# Designing a minibinder for a NifU family protein

The target is a bacterial SUF system NifU family Fe-S cluster assembly protein, or possibly one domain of it.

Target sequence: MESLDELYHEVILDHFSNPRCKGEMRNPDASVEVYNPLCGDRVEVMVQVGDDGTIKDISFEGSGCSISQASASMMAEICEGLALDDVVKLYDMFDHLVKKGREGYSEEELEELGDALALEGVRKFPARIRCAVLAWEALREALSKARGGAS

Starting binder sequence: RRHRFSTKEYLRYLLDLYLDGSISEQIMDEVSRRLAGKDDDENIALWFATVFEIVKSRFEAGLLPDDFDLDEFEKDLNELYAYVKRRAAQ

Backbone model:
């Protein structure tokens, strides 16, 4: 029962079947597409960043496995409105979670990941870890581009 | 929540744990073609059996990744089948 809960977490299915923030963005400050050539997963992340350095709007497009698409949906939902430093903190915590587990973080810190915490079970499938982080890598690069002023 | 996700959605997720998304999609397309007209929630056992048949056939033909473990996949598929049947009975 415990292993089923980790493998078949229905919140992952919900994000895959009912994605949040999926769609085109008319005038993004940055748009980054990342691609995993080994499995063919593709995620594009588009952002608008406010003058205060927070994410005003975030969207994604893509194709691939349920894990990459659900991860993108979870990421977009929790990162909207956050300052860039907070996004980096979440990225580091999520990357650690799917590779090494919960150790090193408090329950209060982990709660900041929201629904993305459900992807912790991906650690049992090393080939899927890249799928889980793909959108987060795209977001980090998109935020770097938006701050640098390149279009 | 009762019947929140279809049998197809559960099967697709399990495949995506083990396989690249493109392979998972090909398998789900093939099972859907073979079972055209047979609703996945009305024919749970048949959908699970057909997915296993297709996966096993591809494994024996050397068409799945080198690290694919058919025995472990079958174990997880059987656990998922029991889970989906329990949810359908509620």
């Amino acid at each position: 029962m415990e292993s089923l809960d980790e493998l078949y977490h229905e919140v992952i299915l919900d994000h895959f079947s009912n994605p949040r923030c999926k769609g085109e963005m008319r005038n993004p400050d940055a748009s980054v597409e990342v691609y995993n050539p080994l499995c063919g997963d593709r995620v594009e992340v588009m952002v608008q960043v406010g003058d205060d350095g927070t994410i005003k709007d975030i969207s994604f497009e893509g194709s691939g496995c349920s894990i990459s698409q659900a991860s993108a949906s979870m990421m977009a939902e929790i990162c909207e409105g956050l300052a860039l430093d907070d996004v980096v903190k979440l990225y580091d915590m999520f990357d650690h979670l799917v590779k090494k587990g919960r150790e090193g973080y408090s329950e209060e810190e982990l709660e900041e990941l929201g629904d993305a915490l459900a992807l912790e079970g991906v650690r049992k499938f090393p080939a899927r870890i890249r799928c889980a982080v793909l959108a987060w890598e795209a977001l980090r690069e998109a935020l770097s581009k938006a701050r640098g002023g390149a279009s | 929540r009762r019947h929140r996700f279809s049998t197809k959605e559960y099967l697709r997720y399990l495949l995506d744990l083990y396989l690249d998304g493109s392979i998972s999609e090909q398998i789900m397309d093939e099972v859907s073609r073979r079972l055209a007209g047979k609703d996945d929630d009305e024919n749970i056992a048949l959908w699970f059996a057909t997915v296993f048949e297709i996966v096993k056939s591809r494994f024996e033909a050397g068409l799945l990744p080198d690290d694919f473990d058919l025995d472990e996949f079958e174990k997880d598929l059987n656990e998922l089948y029991a889970y989906v049947k329990r949810r359908a009975a509620q």

The structures and binding effects described here are plausible, but all are computed and none is measured.

## Helix 4 and helix 1

Round 1: what does Leu80Met/Arg86Ile do in the binder's helix 4?

Prediction: it ranks about the same, and the starting design remains the current lead. Neither position holds a steady contact with the target before or after. Elsewhere, binder Tyr13 gains a hydrogen bond to target His9, with no evident benefit.

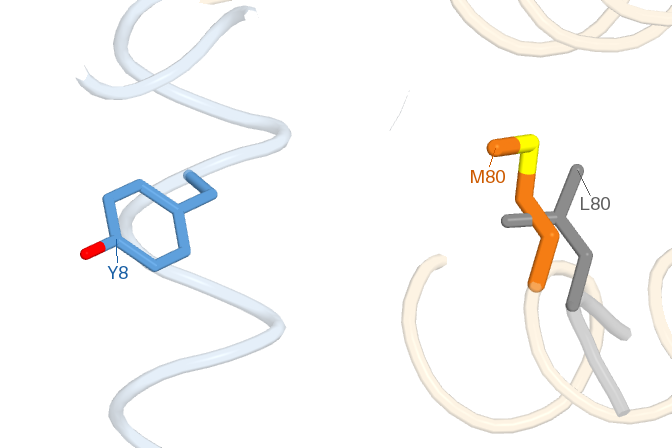
Leu80Met near target Tyr8, with the old side chain in gray, the new one in orange and the target's residues in blue. These views use one predicted model apiece and draw its polar contacts as dashes; the description keeps to bonds found in a majority of the models.

Round 2: how does Tyr10Lys/Leu17Gly fare in helix 1?

Prediction: it ranks far worse, with no reliable placement on the target. Binder Tyr10 had hydrogen-bonded to target Glu10 and rested against Leu13, while binder Leu17 met target Phe125. Lysine lacks the ring, and glycine removes a side chain and tends to loosen helices, so either could be responsible.

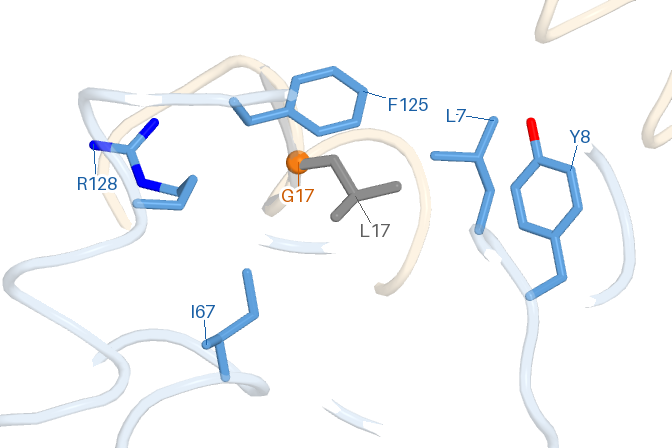
Leu17Gly laid onto the earlier design's pose, with target residues including Ile67 and Phe125.

Round 3: what comes of Tyr18Phe/Leu80Met?

Prediction: the pair ranks better and becomes the current lead. Binder Phe18 lies against target Phe125 as the tyrosine did, and shedding the hydroxyl may suit that nonpolar neighbor. Binder Met80 now reaches target His9, which also accepts a hydrogen-bonding partner in binder Tyr13. Met80 brought no gain in round 1, which hints at Phe18, but neither is tested alone.

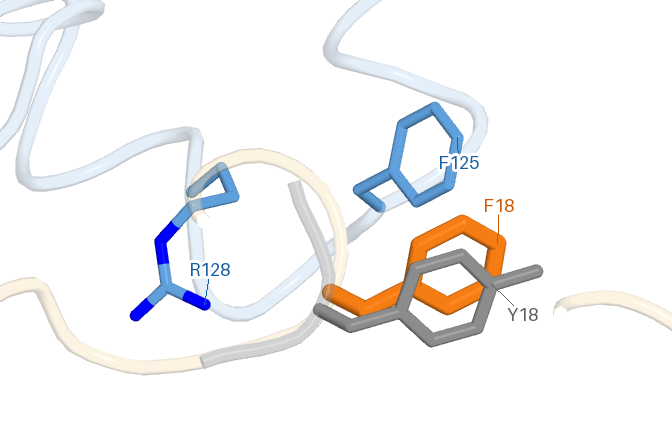
Tyr18Phe beside target Phe125 and Arg128.

## The N-terminal loop and the helices

Round 4: where does Arg2His/Arg12Glu leave the design?

Prediction: it ranks worse than the current lead. Binder position 2, in the N-terminal loop, has no steady contact either way. In helix 1, Arg12 had grazed target Gly64 and Cys65, whereas Glu12 only brushes Phe16. Such faint contacts explain little, though losing positive charge near an acidic target may matter.

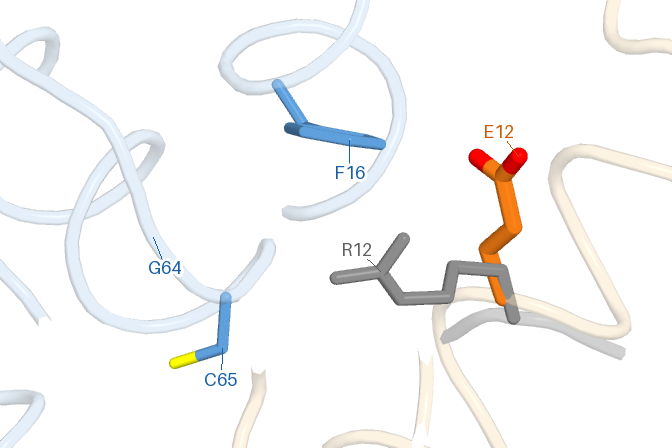
Arg12Glu with target Phe16, Gly64 and Cys65.

Round 5: what happens with Phe5Leu/Asp16Asn?

Prediction: the variant ranks far worse, and its position on the target is uncertain. Phe5, in the binder's loop, had covered target Glu10, Leu13, Asp14 and Ser17. Binder Asp16 had nestled against target Cys65 and hydrogen-bonded to Ser66, including its backbone. Asparagine is a weaker acceptor than aspartate, a possible cause that cannot be separated from the loss of the ring.

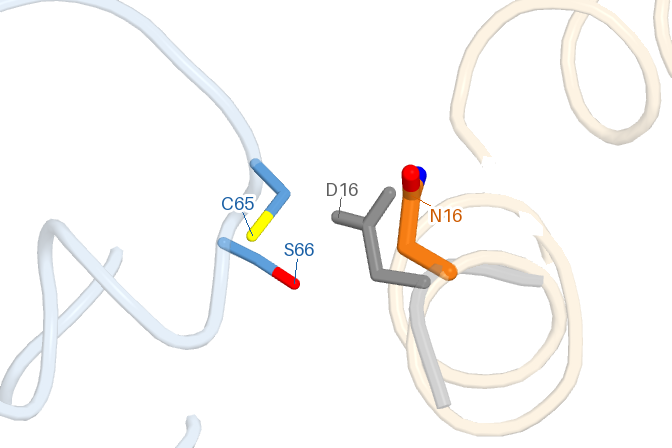
Asp16Asn beside target Cys65 and Ser66.

Round 6: how does helix 4 respond to Tyr83Trp/Arg86Lys?

Prediction: the design ranks about level, so the current lead stays. Binder Trp83 keeps the tyrosine's contact with target Glu6 but loses its hydrogen bond to Glu10, and Lys86 drops the arginine's salt bridge to Glu6. Binder Arg12 gains contact with target Phe16 and a hydrogen bond to the Gly64 backbone, which may compensate.

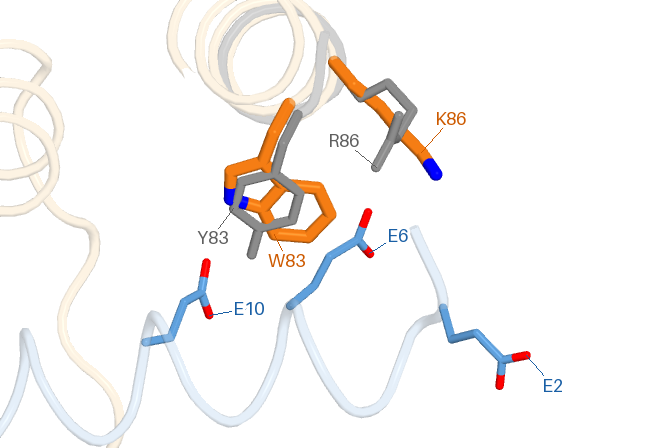
Tyr83Trp/Arg86Lys facing target Glu2, Glu6 and Glu10.

Round 7: what is the effect of His3Thr/Arg12Trp?

Prediction: this pair ranks worse. Thr3 loses the histidine's faint touch on target Asp14 and Asn18. Binder Trp12 settles against target Phe16 and Ser66, but binder Glu9, Tyr13 and Asp20 lose contacts with target Ser17, Ile67 and Cys39, respectively. The bulky ring may win its place by shifting its neighbors.

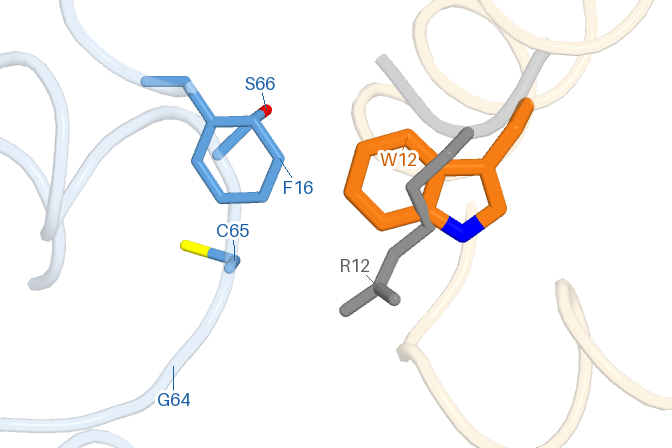
Arg12Trp among target Phe16, Gly64, Cys65 and Ser66.

Round 8: what follows from Asp16His/Arg87Asn?

Prediction: the result ranks worse. Binder His16 still meets target Cys65 and the Ser66 backbone, but lacks the aspartate's other hydrogen bond to Ser66. In helix 4, Asn87 only skims target Glu10, where arginine made a salt bridge. Both substitutions give up polar interactions, and either might account for the decline.

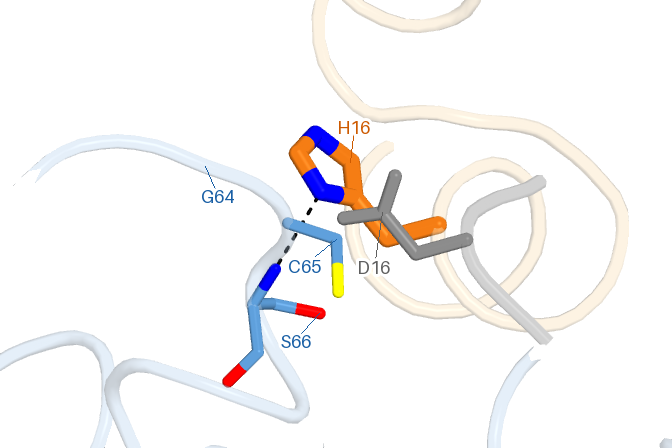
Asp16His with target Gly64, Cys65 and Ser66.

Round 9: how does Tyr13Gln/Leu19Glu compare?

Prediction: it ranks far worse, and no dependable binding mode emerges. Binder Tyr13 had hydrogen-bonded to target His9 and fitted against Ile12, Leu13 and Ile67, a greasy patch that glutamine is probably ill suited to cover. Leu19, just past helix 1, had bonded to target Arg128 through its backbone, so any harm from glutamate there may be indirect.

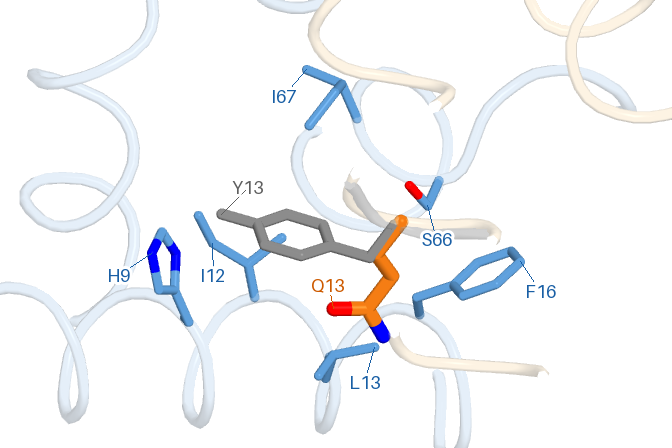
Tyr13Gln laid onto the earlier design's pose, with target residues including His9, Ile12, Leu13 and Ile67.

Round 10: what does Phe5Asn/Glu9Leu bring?

Prediction: it ranks better, and both substitutions enter the current lead. Binder Asn5 covers less surface than phenylalanine, but keeps contact with target Leu13 and hydrogen-bonds to Glu10. Leu9, in helix 1, trades glutamate's hydrogen bond to target Ser17 for nonpolar contact with Leu13 and Phe16. Burying that patch and removing a negative charge may outweigh the contacts that binder Tyr13 and Leu17 lose with target Ile67. Since position 5 can do without a ring, suspicion for round 5 shifts toward Asp16Asn.

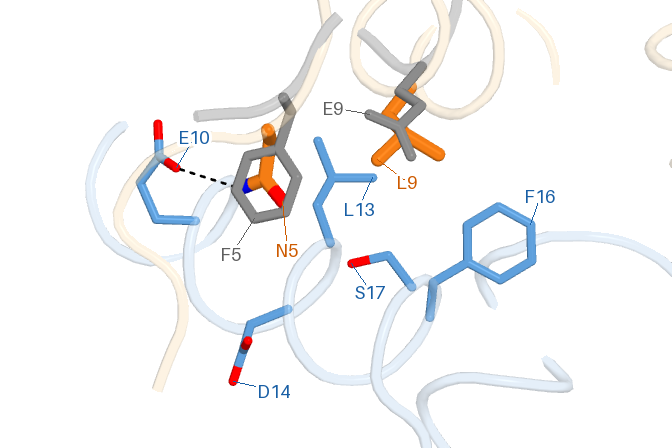
Phe5Asn/Glu9Leu beside target Glu10, Leu13, Asp14, Phe16 and Ser17.

Round 11: what about Asn5Trp/Glu79Asp?

Prediction: the two designs rank about alike, and the current lead is kept. Binder Trp5 preserves the contacts with target Glu10 and Leu13 and extends to Asp14 and Ser17. Asp79, in helix 4, loses a marginal touch on target Met1. Wider coverage at position 5 brings no clear reward in this pairing.

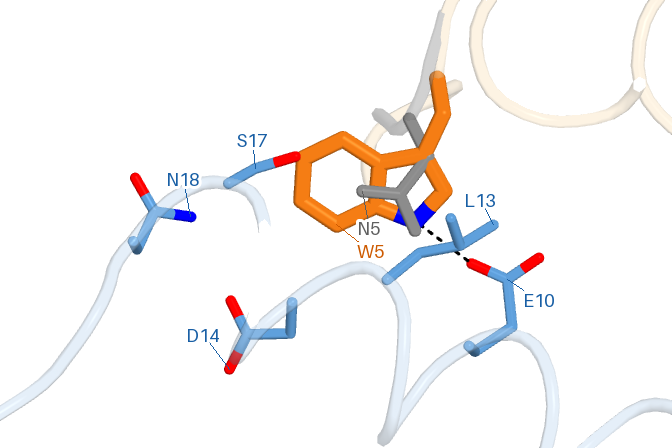
Asn5Trp against target Glu10, Leu13, Asp14, Ser17 and Asn18.

Round 12: how does helix 1 take Tyr13Trp/Leu17Glu?

Prediction: this variant ranks far worse and cannot be placed with confidence. Binder Tyr13 had sat against target His9, Ile12 and Leu13, where tryptophan may be too large. Binder Glu17 would put a charge where leucine met target Phe125, and burying an unpaired charge is usually costly.

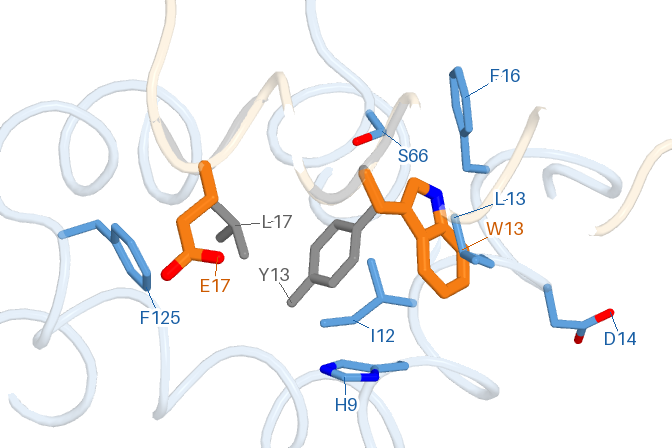
Tyr13Trp/Leu17Glu laid onto the earlier design's pose, with target residues including His9, Ile12, Leu13 and Phe125.

## The segments flanking helix 1

Round 13: what results from Asn5His/Asp20Pro?

Prediction: it ranks better and takes over as the current lead. Binder His5 gives up the hydrogen bond to target Glu10 and lies against Leu13 and Asp14. Binder Pro20 keeps contact with target Cys39 but forfeits the salt bridge to Arg128. Meanwhile, binder Tyr13 regains its hydrogen bond to target His9, Leu17 returns to Ile67, and Tyr83 bonds to Glu2. Proline may stiffen the loop in a useful shape, though the credit belongs to the pair.

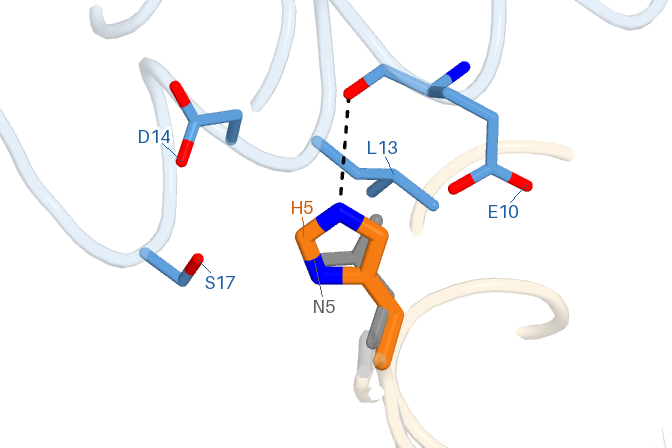
Asn5His with target Glu10, Leu13, Asp14 and Ser17.

Round 14: what does Gly21Met/Ser22Ile do at the start of helix 2?

Prediction: it ranks much the same and is not carried forward. Where glycine only grazed the target, binder Met21 lies against Gly40, Gly64 and Cys65 and forms a backbone-to-backbone hydrogen bond with Cys39. Binder Ile22, like serine, scarcely reaches target Cys39. The added contacts do not explain the flat result.

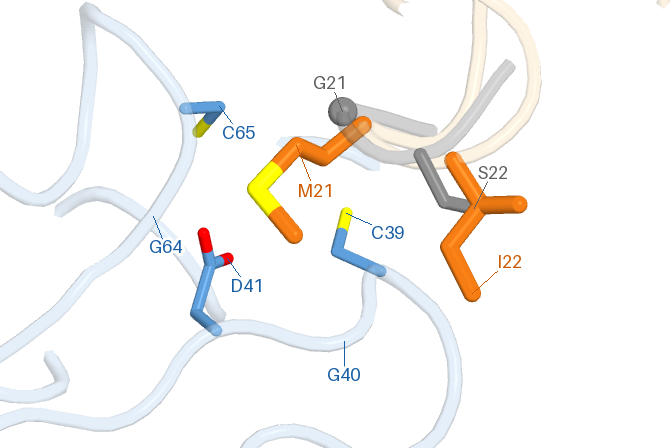
Gly21Met/Ser22Ile near target Cys39, Gly40, Asp41, Gly64 and Cys65.

Round 15: how does Leu19Asp/Gly21Tyr turn out?

Prediction: the design ranks far worse. Binder Asp19 retains the backbone hydrogen bond to target Arg128, while Tyr21 brushes Leu38 in place of Cys39 and Cys65. These small changes hardly explain the drop. As in round 9, an acid replaces Leu19, so the leucine may help shape the binder's loop, though a poorly fitting Tyr21 is also possible.

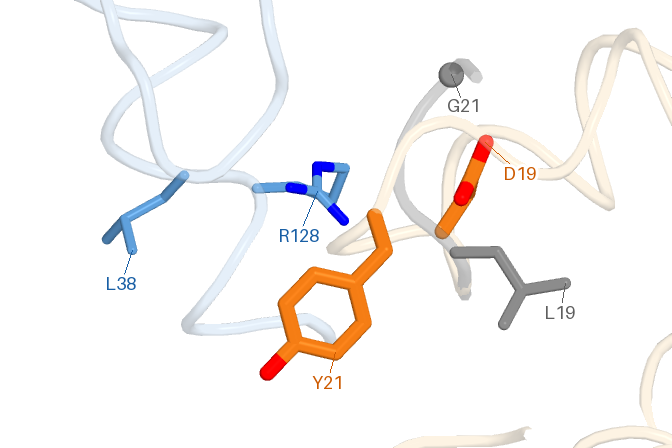
Leu19Asp/Gly21Tyr with the old binder laid onto the new pose, beside target Leu38 and Arg128.

## The nonpolar face of helix 1

Round 16: what is the outcome of Leu9Val/Leu17Asn?

Prediction: it ranks far worse. Binder Val9 still touches target Leu13 but falls short of Phe16, and binder Asn17 keeps target Phe125 but loses Ile67. Both residues also favor helices less than leucine does, so reduced burial and a less stable helix may each contribute.

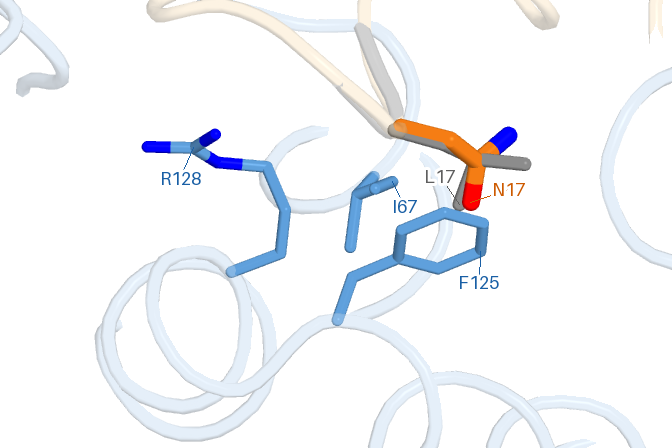
Leu17Asn with target Ile67, Phe125 and Arg128.

Round 17: where does Leu17Gln/Arg86Ser land?

Prediction: it ranks worse. Binder Gln17 likewise holds target Phe125 without Ile67, Ser86 loses the salt bridge to target Glu6, and binder Tyr13 loses its hydrogen bond to target His9. That salt bridge disappeared without net cost in round 6, which points tentatively to the polar residue at position 17.

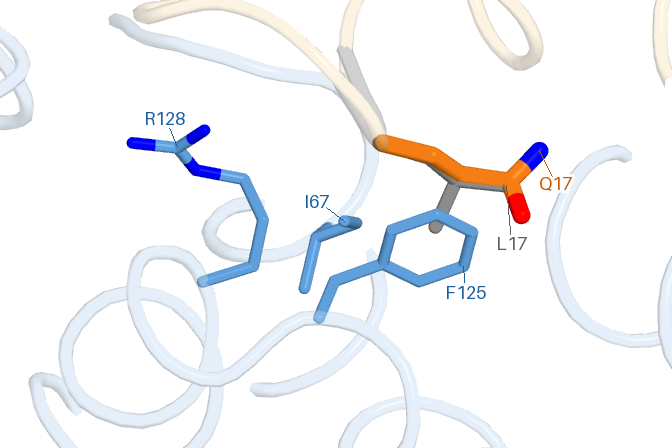
Leu17Gln beside target Ile67, Phe125 and Arg128.

Round 18: what happens with His5Met/Tyr13Ile?

Prediction: the pair ranks far worse. Binder Met5 keeps the histidine's contacts with target Leu13 and Asp14. Binder Ile13 meets target Ile12, Leu13 and Ile67 but abandons His9, and binder Tyr83 and Arg87 let go of target Glu2. With position 5 little disturbed, the missing tyrosine is the likelier cause.

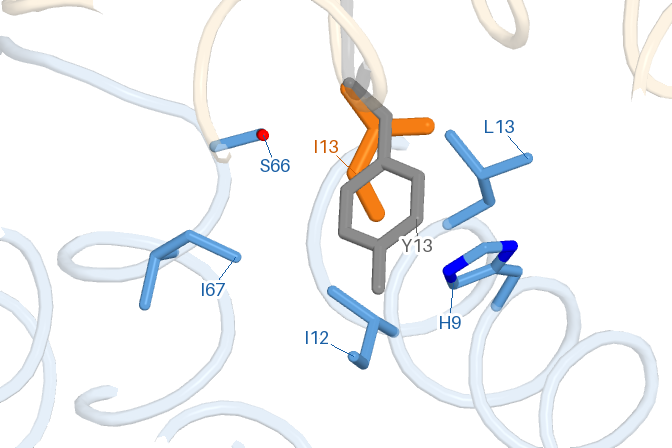
Tyr13Ile among target His9, Ile12, Leu13, Ser66 and Ile67.

## The whole interface

The best design overall comes from round 13. It carries Phe5His/Glu9Leu/Tyr18Phe/Asp20Pro/Leu80Met and ranks far better than the start, with a confidently predicted interface.

Final binder sequence: RRHRHSTKLYLRYLLDLFLPGSISEQIMDEVSRRLAGKDDDENIALWFATVFEIVKSRFEAGLLPDDFDLDEFEKDLNEMYAYVKRRAAQ

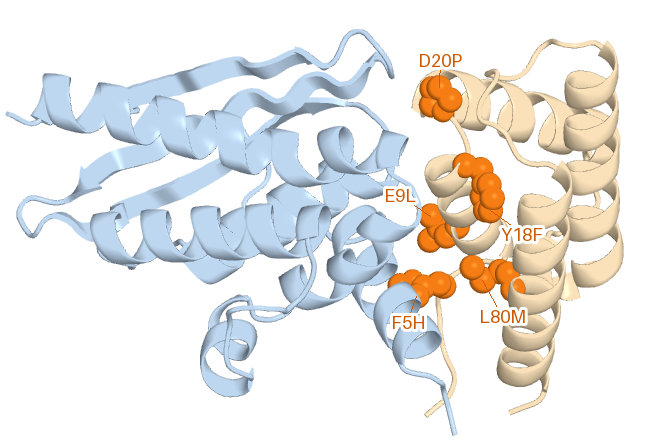
The final complex, with the target in pale blue, the binder in pale orange and the side chains that differ from the start as orange spheres.

What does this target want from a binder? Because the substitutions come in pairs, preferences at single positions are inferences.

The predictions favor a largely nonpolar face on helix 1: binder Leu9 against target Leu13 and Phe16, Leu17 against Ile67 and Phe125, and Phe18 against Phe125. They favor tyrosines at binder positions 10 and 13, whose rings cover nonpolar surface while they hydrogen-bond to target Glu10 and His9. Binder Asp16 supplies a compact acceptor for target Ser66.

In the binder's loops, the predictions favor Leu19, with its backbone bonded to target Arg128, and Pro20 against target Cys39. Position 5 accepts varied side chains that reach target Leu13. On helix 4, binder Met80 meets target His9, while Tyr83, Arg86 and Arg87 engage target Glu2, Glu6 and Glu10, although positions 83 and 86 appear to have some latitude.

The predictions argue against glycine or polar residues at binder position 17, acids at 19, and replacing Tyr13, Asp16 or Arg12. They favor keeping the central fit of helix 1 intact over simply adding contacts at its edges.